# Antibody recognition of a bacterial copper chaperone

The surface covered by this antibody Fv, on a copper chaperone from the Terrabacteria group, centers on a helix and the methionine- and cysteine-bearing loop leading into it. Beside them lie the end of a second helix, neighboring loops and short stretches of strand.

Target sequence: MIQTTIHIDGMMCGMCEAHINDAIRKAFSVKKVSASHGKGTAVVLSEEPLDESQLKHIIDETGYTFVSAQVGEPRKRFLGLF

Starting Fv: VH: QVQLVQSGAEVKKPGSSVKVSCKASGGTYISISSSWVRQAPGQGLEWMGWIIPISGSTNYAQKFQGRVIITADESSNTAYMELNSLKSEDTAVYYCAKLVIGRKKVDGKEKPSLKEIWGQGTMVTVSS VL: DIVLTQTPLSLPVSLGDQASISCRSSQSLLDSDGSNYLHWYLQKPGQSPKLLIYKASNRASGVPDRFSGSGSGTDFTLKISRVEAEDLGVYFCSQTWSTKLWTFGAGTKLELK

Modelled complex:
Amino acid sequence: MIQTTIHIDGMMCGMCEAHINDAIRKAFSVKKVSASHGKGTAVVLSEEPLDESQLKHIIDETGYTFVSAQVGEPRKRFLGLF
Amino acid sequence: QVQLVQSGAEVKKPGSSVKVSCKASGGTYISISSSWVRQAPGQGLEWMGWIIPISGSTNYAQKFQGRVIITADESSNTAYMELNSLKSEDTAVYYCAKLVIGRKKVDGKEKPSLKEIWGQGTMVTVSS
Amino acid sequence: DIVLTQTPLSLPVSLGDQASISCRSSQSLLDSDGSNYLHWYLQKPGQSPKLLIYKASNRASGVPDRFSGSGSGTDFTLKISRVEAEDLGVYFCSQTWSTKLWTFGAGTKLELK
Repeated sequence: MIQTTIHIDGMMCGMCEAHINDAIRKAFSVKKVSASHGKGTAVVLSEEPLDESQLKHIIDETGYTFVSAQVGEPRKRFLGLF
Repeated sequence: QVQLVQSGAEVKKPGSSVKVSCKASGGTYISISSSWVRQAPGQGLEWMGWIIPISGSTNYAQKFQGRVIITADESSNTAYMELNSLKSEDTAVYYCAKLVIGRKKVDGKEKPSLKEIWGQGTMVTVSS
Repeated sequence: DIVLTQTPLSLPVSLGDQASISCRSSQSLLDSDGSNYLHWYLQKPGQSPKLLIYKASNRASGVPDRFSGSGSGTDFTLKISRVEAEDLGVYFCSQTWSTKLWTFGAGTKLELK
């Protein structure tokens, strides 16, 4: 299980979070996704790596701005959130 | 620049259904959500539900659950609200409201910008 | 459910007066991002509602600075420093703290004495 943390500019409310979550679920096979407008991030759990070029494309097409992505091992507290 | 145009007024009999359309035109934007809000004559605003067009996910106010169907056609930038089993108390102006995201220049850079846009309203009259 | 209670329901004024409208929420609208998800709308006769103030205190684009919003948690106020004829109509507060429920207050009619 792979955790990807995506930094996104332009999320300003809970509906922005829902929009991002749904865009990521539509474009990628993911176990879980959780966007936070307060942190400016979307945290994704997936069995396969997410291609950064595709991530940028999908996020930019939503009207928000892709800033960066970091790959790491899932932490127990993030697993509890899902 | 972006405008929401709703379908025209309708007169309906009790027990029938109505489907109101809401088309966005003008400008470049991406729809985050489309909501429907109604207002009976002389009354306040009453939210009915929303849709997130990219996924088709919906959420309905409990009062309308089972009677309302909200849909979206993203290719035509049009949202729809269908209300079934009409009653006289459903006589109201029905508004669509969209939350959209676009781009705005800040210090020479394009940044995401949120905007809320309302349609002109559609009068639906339910009478025998 | 989140209930918004507006007072007064009717506010007669003369042009040039200050006006103050209250909105009280049955639960806190303060989000973990530090913002209050309470908004103010004006509906002029025969028109759709128009956003005036979002997140308690931020003026929407094109809204004159005589409009100001304040408050946090459960108690919110909209103020108009000098009422103009174009400000007449019904003011609604609304909340989007919950993405599952968009709620409106009953409205406050701002009208000439």

Residues are numbered sequentially along each chain, without an antibody numbering scheme. All structures are computed, and each gain, loss or preservation of binding is likewise a calculation rather than a measurement. Each mutant is built on and compared with the baseline, the best design so far.

## 1. Heavy-chain 112 and light-chain 55

Glutamine in place of heavy-chain Pro112, with valine in place of light-chain Lys55, ranks worse. In CDR-H3, proline rests against target Gly10 and Tyr64; glutamine keeps Gly10 and trades Tyr64 for a hydrogen bond to Thr65. In CDR-L2, valine cannot reproduce the lysine's hydrogen bond to the backbone of target Met12. Either loss could matter, and the starting design remains the baseline.

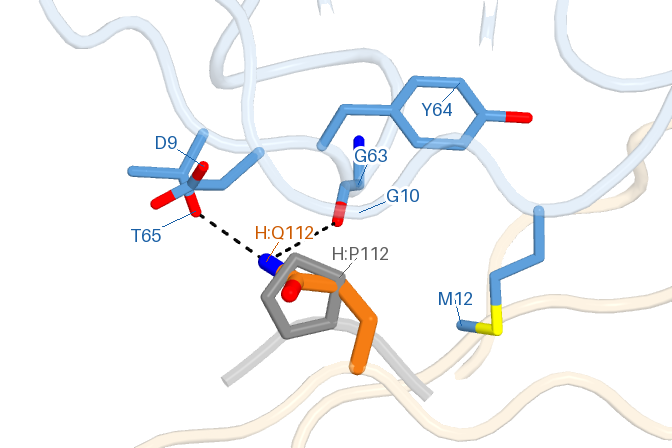
Glutamine in place of heavy-chain Pro112 near target Gly10, Tyr64 and Thr65, with the old side chain gray, the new one orange and the target blue. Each close-up shows one of several predicted models, with close polar atoms joined by dashes; only those that persist from model to model count as bonds in the text.

## 2. Heavy-chain 99 and 103

Isoleucine in place of heavy-chain Leu99, with glutamate in place of Arg103, is computed to be strongly unfavorable. No reliable complex emerges. Within CDR-H3, Leu99 only grazes target Cys13 and Met15, whereas Arg103 hydrogen-bonds to Thr65 and the backbone of Gly63 and Tyr64. Glutamate cannot donate hydrogen bonds, making it the likelier cause, though this is not isolated.

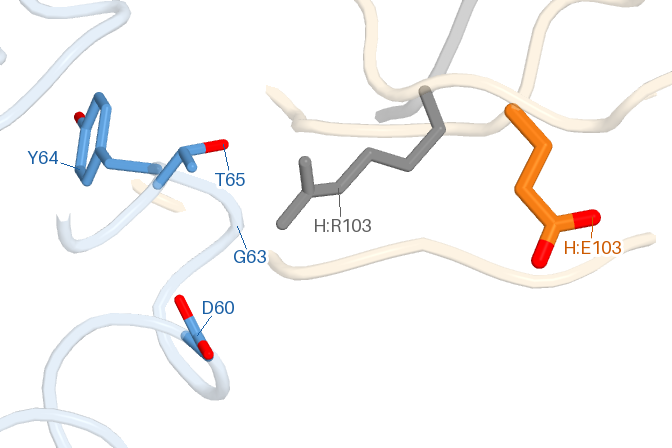
Glutamate in place of heavy-chain Arg103, overlaid on the baseline pose near target Gly63, Tyr64 and Thr65.

## 3. Heavy-chain 114

Glutamate in place of heavy-chain Leu114 underperforms badly in silico, leaving the binding mode uncertain. This CDR-H3 leucine lies against target Met12 and Cys16. A carboxylate there would probably shed water without finding a compensating charge.

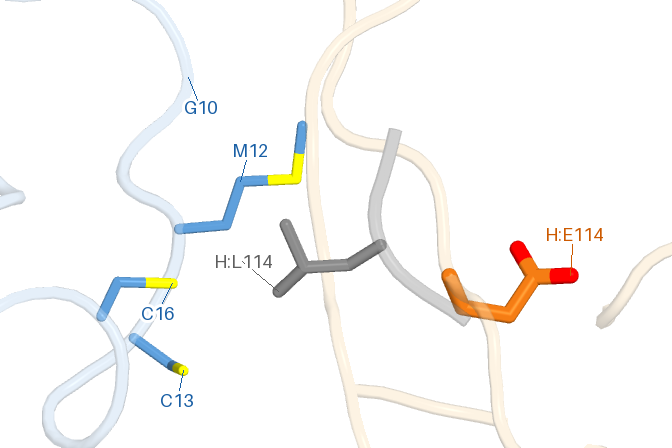
Glutamate in place of heavy-chain Leu114, overlaid on the baseline pose near target Met12 and Cys16.

## 4. Heavy-chain 54 and 101

The mutant with leucine in place of both heavy-chain Ile54 and Ile101 ranks far worse and cannot be placed with confidence. Ile54, in CDR-H2, touches target Ala23, while Ile101, in CDR-H3, covers Gly63 and Tyr64. Leucine keeps the volume but moves the branch point, so shape may matter at one or both sites.

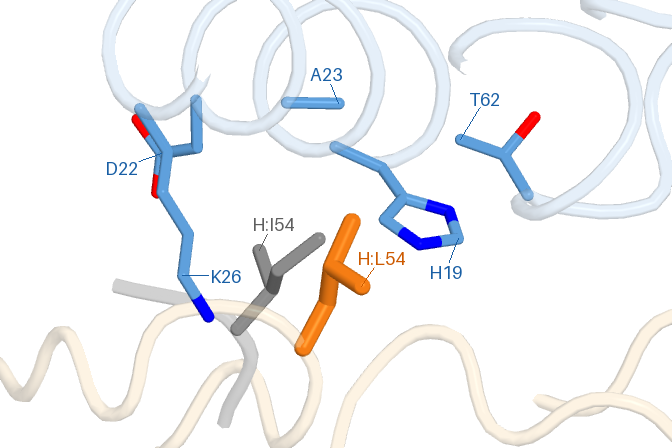
Leucine in place of heavy-chain Ile54 near target Asp22, Ala23 and Lys26.

## 5. Heavy-chain 101

Valine in place of heavy-chain Ile101 is computed to be highly unfavorable. It still meets target Gly63 and Tyr64, although light-chain Asp33 stops packing against target His37. Losing a methyl group may loosen the fit, but the contacts do not account for so large a penalty.

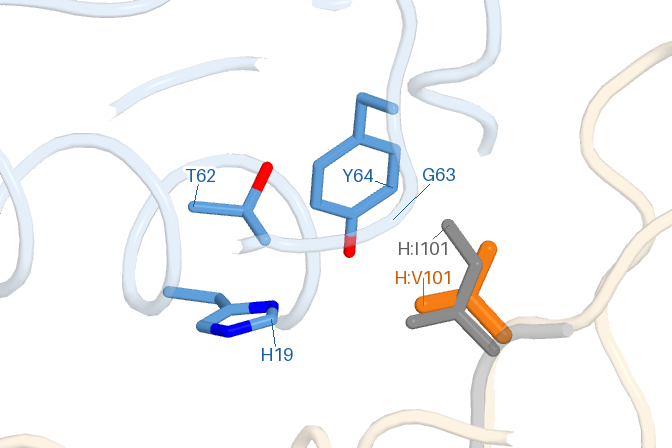
Valine in place of heavy-chain Ile101 near target Gly63 and Tyr64.

## 6. Heavy-chain 101 and 114

With leucine in place of heavy-chain Ile101 and phenylalanine in place of Leu114, the Fv ranks far worse. Without a dependable pose, the fate of their contacts with target Gly63, Tyr64, Met12 and Cys16 is unknown. Both replacements are nonpolar, which suggests that hydrophobicity alone is insufficient at one site or both.

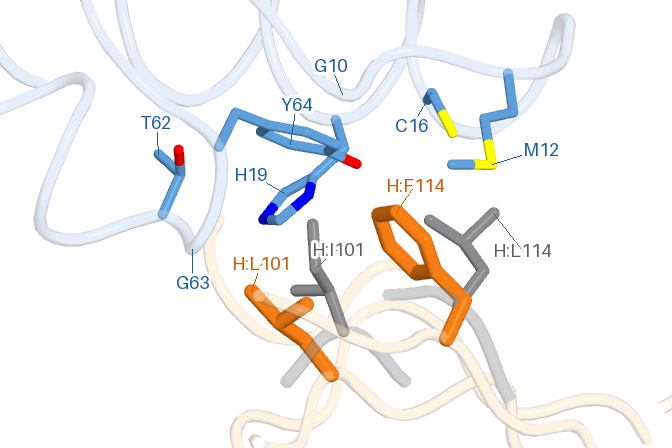
Leucine in place of heavy-chain Ile101 and phenylalanine in place of Leu114, overlaid on the baseline pose near target Met12, Cys16 and Tyr64.

## 7. Heavy-chain 30

Threonine in place of heavy-chain Ile30 is essentially neutral in silico. Both side chains sit against target Thr62 from CDR-H1, and heavy-chain Arg103 shifts a backbone hydrogen bond from target Gly63 to Asp60. The site apparently tolerates polarity, but the baseline stays unchanged.

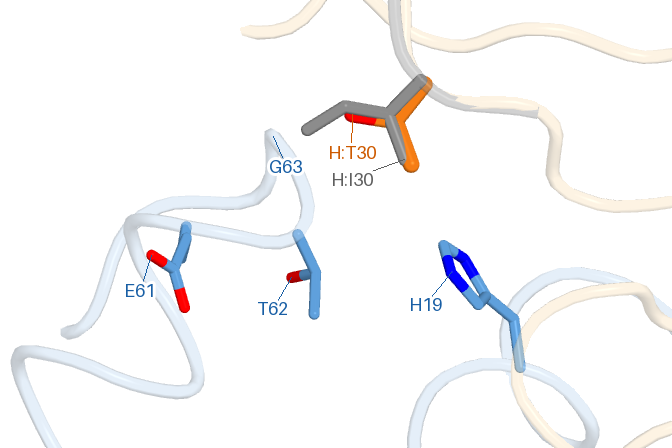
Threonine in place of heavy-chain Ile30 near target Glu61 and Thr62.

## 8. Heavy-chain 30

Asparagine in place of heavy-chain Ile30 ranks better. It preserves the packing on target Thr62 and adds hydrogen bonds to the backbone of Glu61 and Thr62. These residues end a helix, where carbonyls often lack partners, and the amide plausibly reaches them where threonine's shorter side chain does not. Asn30 joins the baseline.

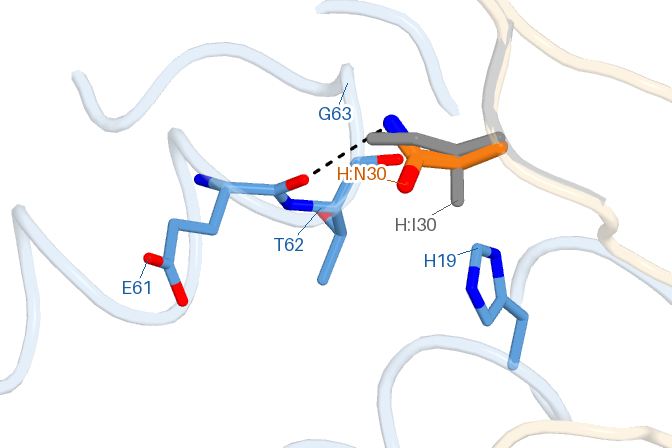
Asparagine in place of heavy-chain Ile30 near target Glu61, Thr62 and Gly63.

## 9. Heavy-chain 103 and 112

Phenylalanine in place of heavy-chain Arg103, with glutamate in place of Pro112, underperforms severely in silico. No convincing pose results. Phenylalanine cannot supply arginine's hydrogen bonds to target Thr65 and the Tyr64 backbone, while glutamate would bring negative charge near target Asp9. Either could be responsible.

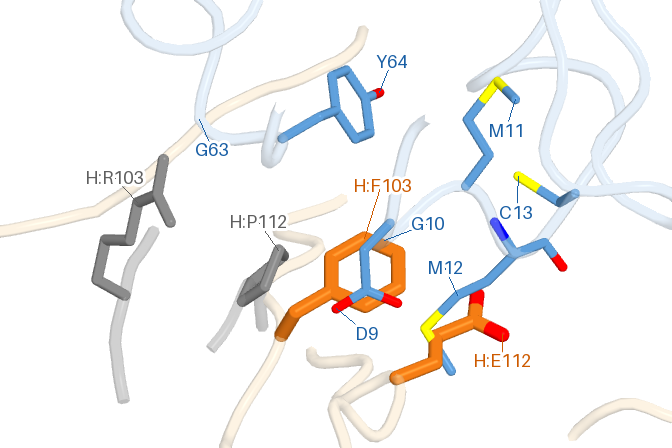
Phenylalanine in place of heavy-chain Arg103 and glutamate in place of Pro112, overlaid on the baseline pose near target Asp9, Gly10 and Tyr64.

## 10. Heavy-chain 32 and 50

Glutamate in place of heavy-chain Ile32, with phenylalanine in place of Trp50, ranks far worse and yields no trustworthy complex. Ile32 in CDR-H1 and Trp50 in CDR-H2 both press on target Met15, and Ile32 also meets His19. Adding charge while shrinking the ring probably spoils the methionine's nonpolar enclosure, though the effects cannot be separated.

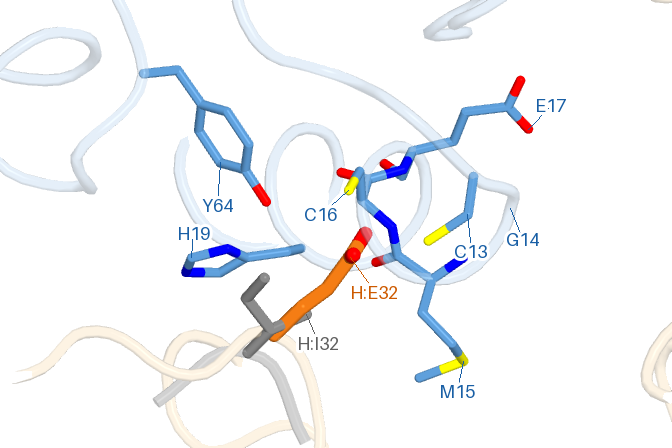
Glutamate in place of heavy-chain Ile32, overlaid on the baseline pose near target Met15 and His19.

## 11. Heavy-chain 33

Alanine in place of heavy-chain Ser33 is computed to be very unfavorable, and the pose becomes uncertain. The serine only brushes target Met15, so direct contacts offer little explanation. Its hydroxyl may instead support the conformation of CDR-H1.

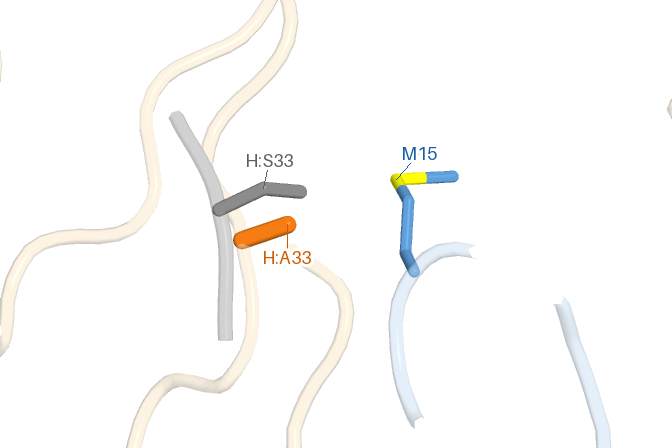
Alanine in place of heavy-chain Ser33 near target Met15.

## 12. Heavy-chain 112 and 114

Leucine in place of heavy-chain Pro112, with aspartate in place of Leu114, ranks far below the baseline. No arrangement is predicted reliably. Aspartate would put a carboxylate against target Met12 and Cys16, as glutamate does in mutant 3. That may be explanation enough, leaving the effect of leucine beside target Gly10 and Tyr64 unresolved.

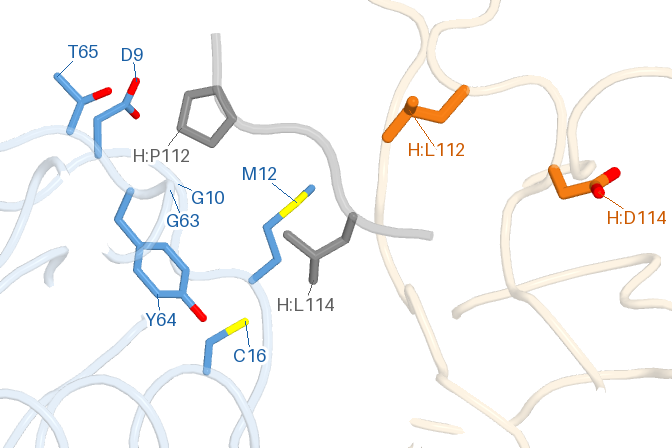
Leucine in place of heavy-chain Pro112 and aspartate in place of Leu114, overlaid on the baseline pose near target Gly10, Met12 and Cys16.

## 13. Heavy-chain 54

Tryptophan in place of heavy-chain Ile54 underperforms by a wide margin in silico, with no settled binding mode. In this baseline, isoleucine fits against target Asp22 and Ala23. The rigid indole is probably too bulky for that spot on the helix.

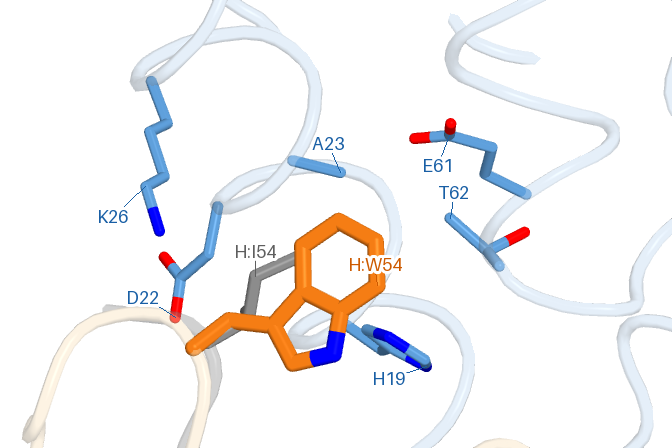
Tryptophan in place of heavy-chain Ile54 near target Asp22, Ala23 and Lys26.

## 14. Heavy-chain 103

Asparagine in place of heavy-chain Arg103 ranks far worse. Arginine's hydrogen bonds to target Tyr64 and Thr65 vanish, and asparagine finds no lasting partner. Heavy-chain Asn30 also loses its hydrogen bonds to the target backbone, and Pro112 leaves target Tyr64. Arginine's reach, and perhaps its charge, appears to steady this whole edge.

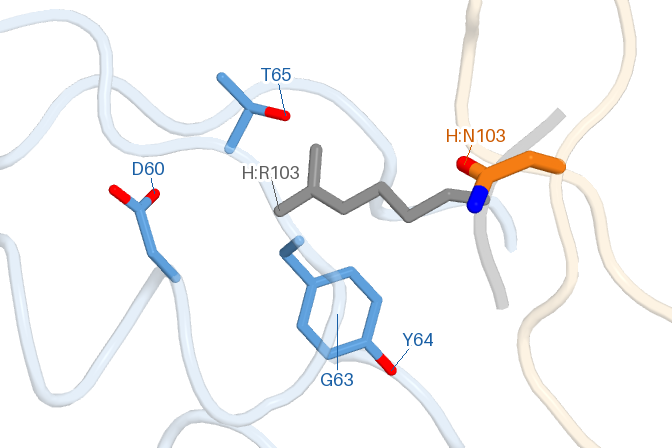
Asparagine in place of heavy-chain Arg103 near target Gly63, Tyr64 and Thr65.

## 15. Heavy-chain 55

Glutamate in place of heavy-chain Ser55 is computed to be sharply unfavorable, and no credible pose is found. This CDR-H2 serine nestles against target Asp22 and hydrogen-bonds to it. Replacing a small donor with a larger acid likely brings crowding and repulsion.

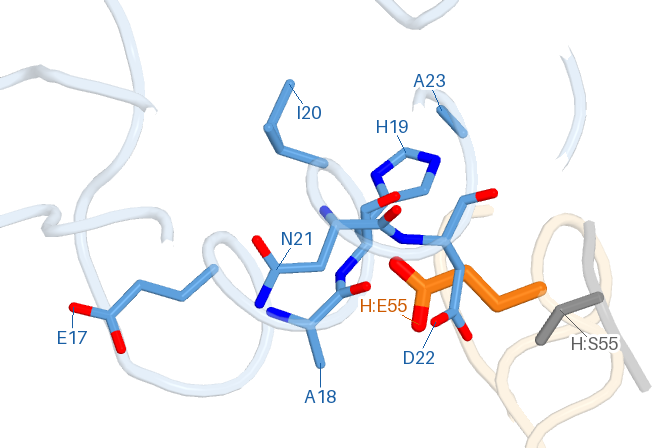
Glutamate in place of heavy-chain Ser55, overlaid on the baseline pose near target Ala18 and Asp22.

## 16. Heavy-chain 30

Tyrosine in place of heavy-chain Asn30 ranks worse. The ring spreads over target Glu61, Thr62 and Gly63 but forfeits the backbone hydrogen bonds. Elsewhere, heavy-chain Leu99 gains contact with target Met15, and Leu114 loses Cys16. Broader packing seems a poor exchange for a well-placed amide, so Asn30 stays.

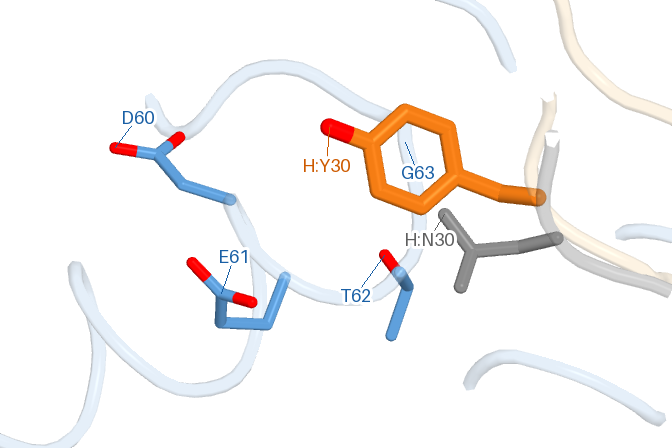
Tyrosine in place of heavy-chain Asn30 near target Glu61, Thr62 and Gly63.

## 17. Heavy-chain 112

Histidine in place of heavy-chain Pro112 outperforms the baseline in silico. It keeps target Gly10, exchanges packing on Tyr64 for Asp9, and hydrogen-bonds to Thr65. Heavy-chain Asn30 and Arg103 settle against target Gly63 while giving up hydrogen bonds to Thr62 and Thr65, respectively, and Leu99 closes on Met15.

Imidazole may suit this site by combining a flat face with polar atoms. Glutamine also reaches Thr65 in mutant 1, but the accompanying light-chain substitution prevents a clean comparison. His112 is carried forward.

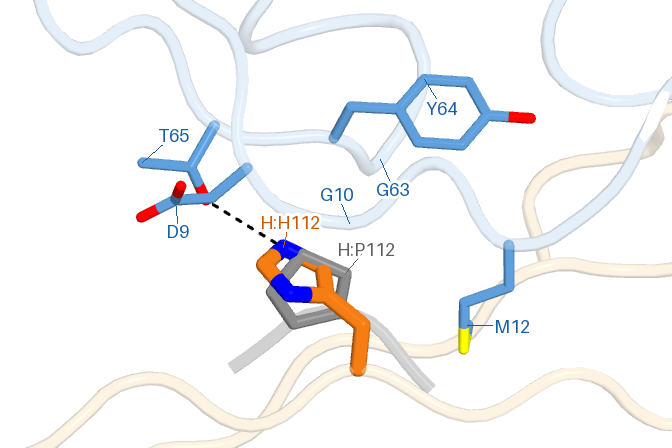
Histidine in place of heavy-chain Pro112 near target Asp9, Gly10 and Thr65.

## 18. Heavy-chain 54 and 57

Leucine in place of heavy-chain Ile54, with arginine in place of Ser57, is computed to be favorable. Leucine retains contact with target Ala23 and the main-chain hydrogen bond to Lys26, and now also packs against that lysine. Where serine scarcely reaches target Asp22, arginine forms a salt bridge, despite the nearby positive charge of Arg25. Heavy-chain Glu110 no longer packs on target Thr65.

Both substitutions enter the baseline, and neither can be credited alone. The tolerance of Leu54 here suggests that Leu101 is the main liability in mutant 4.

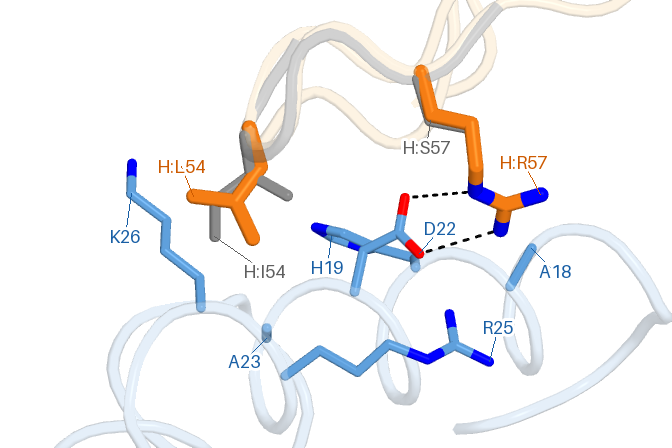
Leucine in place of heavy-chain Ile54 and arginine in place of Ser57 near target Asp22, Ala23, Arg25 and Lys26.

## What the target asks of a binder

The best design is mutant 18, carrying heavy-chain Asn30, Leu54, Arg57 and His112. It ranks far better than the starting Fv, and its interface is predicted with confidence.

Final Fv: VH: QVQLVQSGAEVKKPGSSVKVSCKASGGTYNSISSSWVRQAPGQGLEWMGWIIPLSGRTNYAQKFQGRVIITADESSNTAYMELNSLKSEDTAVYYCAKLVIGRKKVDGKEKHSLKEIWGQGTMVTVSS VL: DIVLTQTPLSLPVSLGDQASISCRSSQSLLDSDGSNYLHWYLQKPGQSPKLLIYKASNRASGVPDRFSGSGSGTDFTLKISRVEAEDLGVYFCSQTWSTKLWTFGAGTKLELK

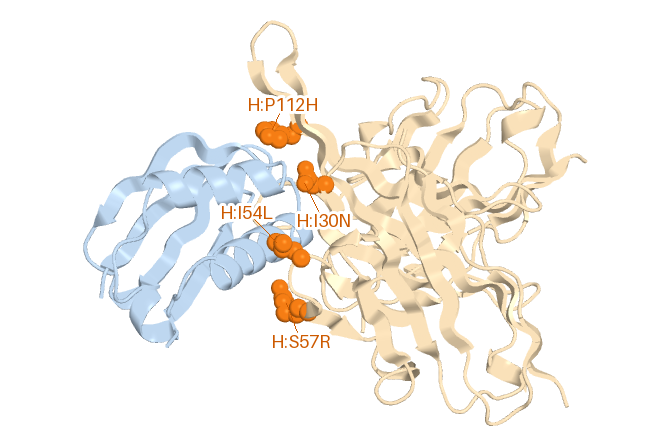
The final complex, with the target pale blue, the Fv pale orange and side chains that differ from the start as orange spheres.

The predictions favor a closely fitted nonpolar center. Heavy-chain Ile32, Trp50, Ile52 and Leu99 surround target Met15, Leu114 covers Met12, Cys13 and Cys16, and Ile101 lies on Gly63 and Tyr64. Heavy-chain position 54 suits a medium aliphatic side chain against target Ala23.

Around this center they favor polar groups of the right length. Heavy-chain Asn30 and Arg103 engage the target backbone from Asp60 to Tyr64, His112 meets Thr65, and Ser55 and Arg57 pair with Asp22. Light-chain Asp33 and Tyr37 hydrogen-bond to target His37, and Lys55 to the Met12 backbone, although none is tested alone.

The computed outcomes argue against acids at heavy-chain 55 or 114, large rings at 30 or 54, and shortening Arg103. Even conservative changes to heavy-chain Ile101 or Ser33 are predicted to be costly.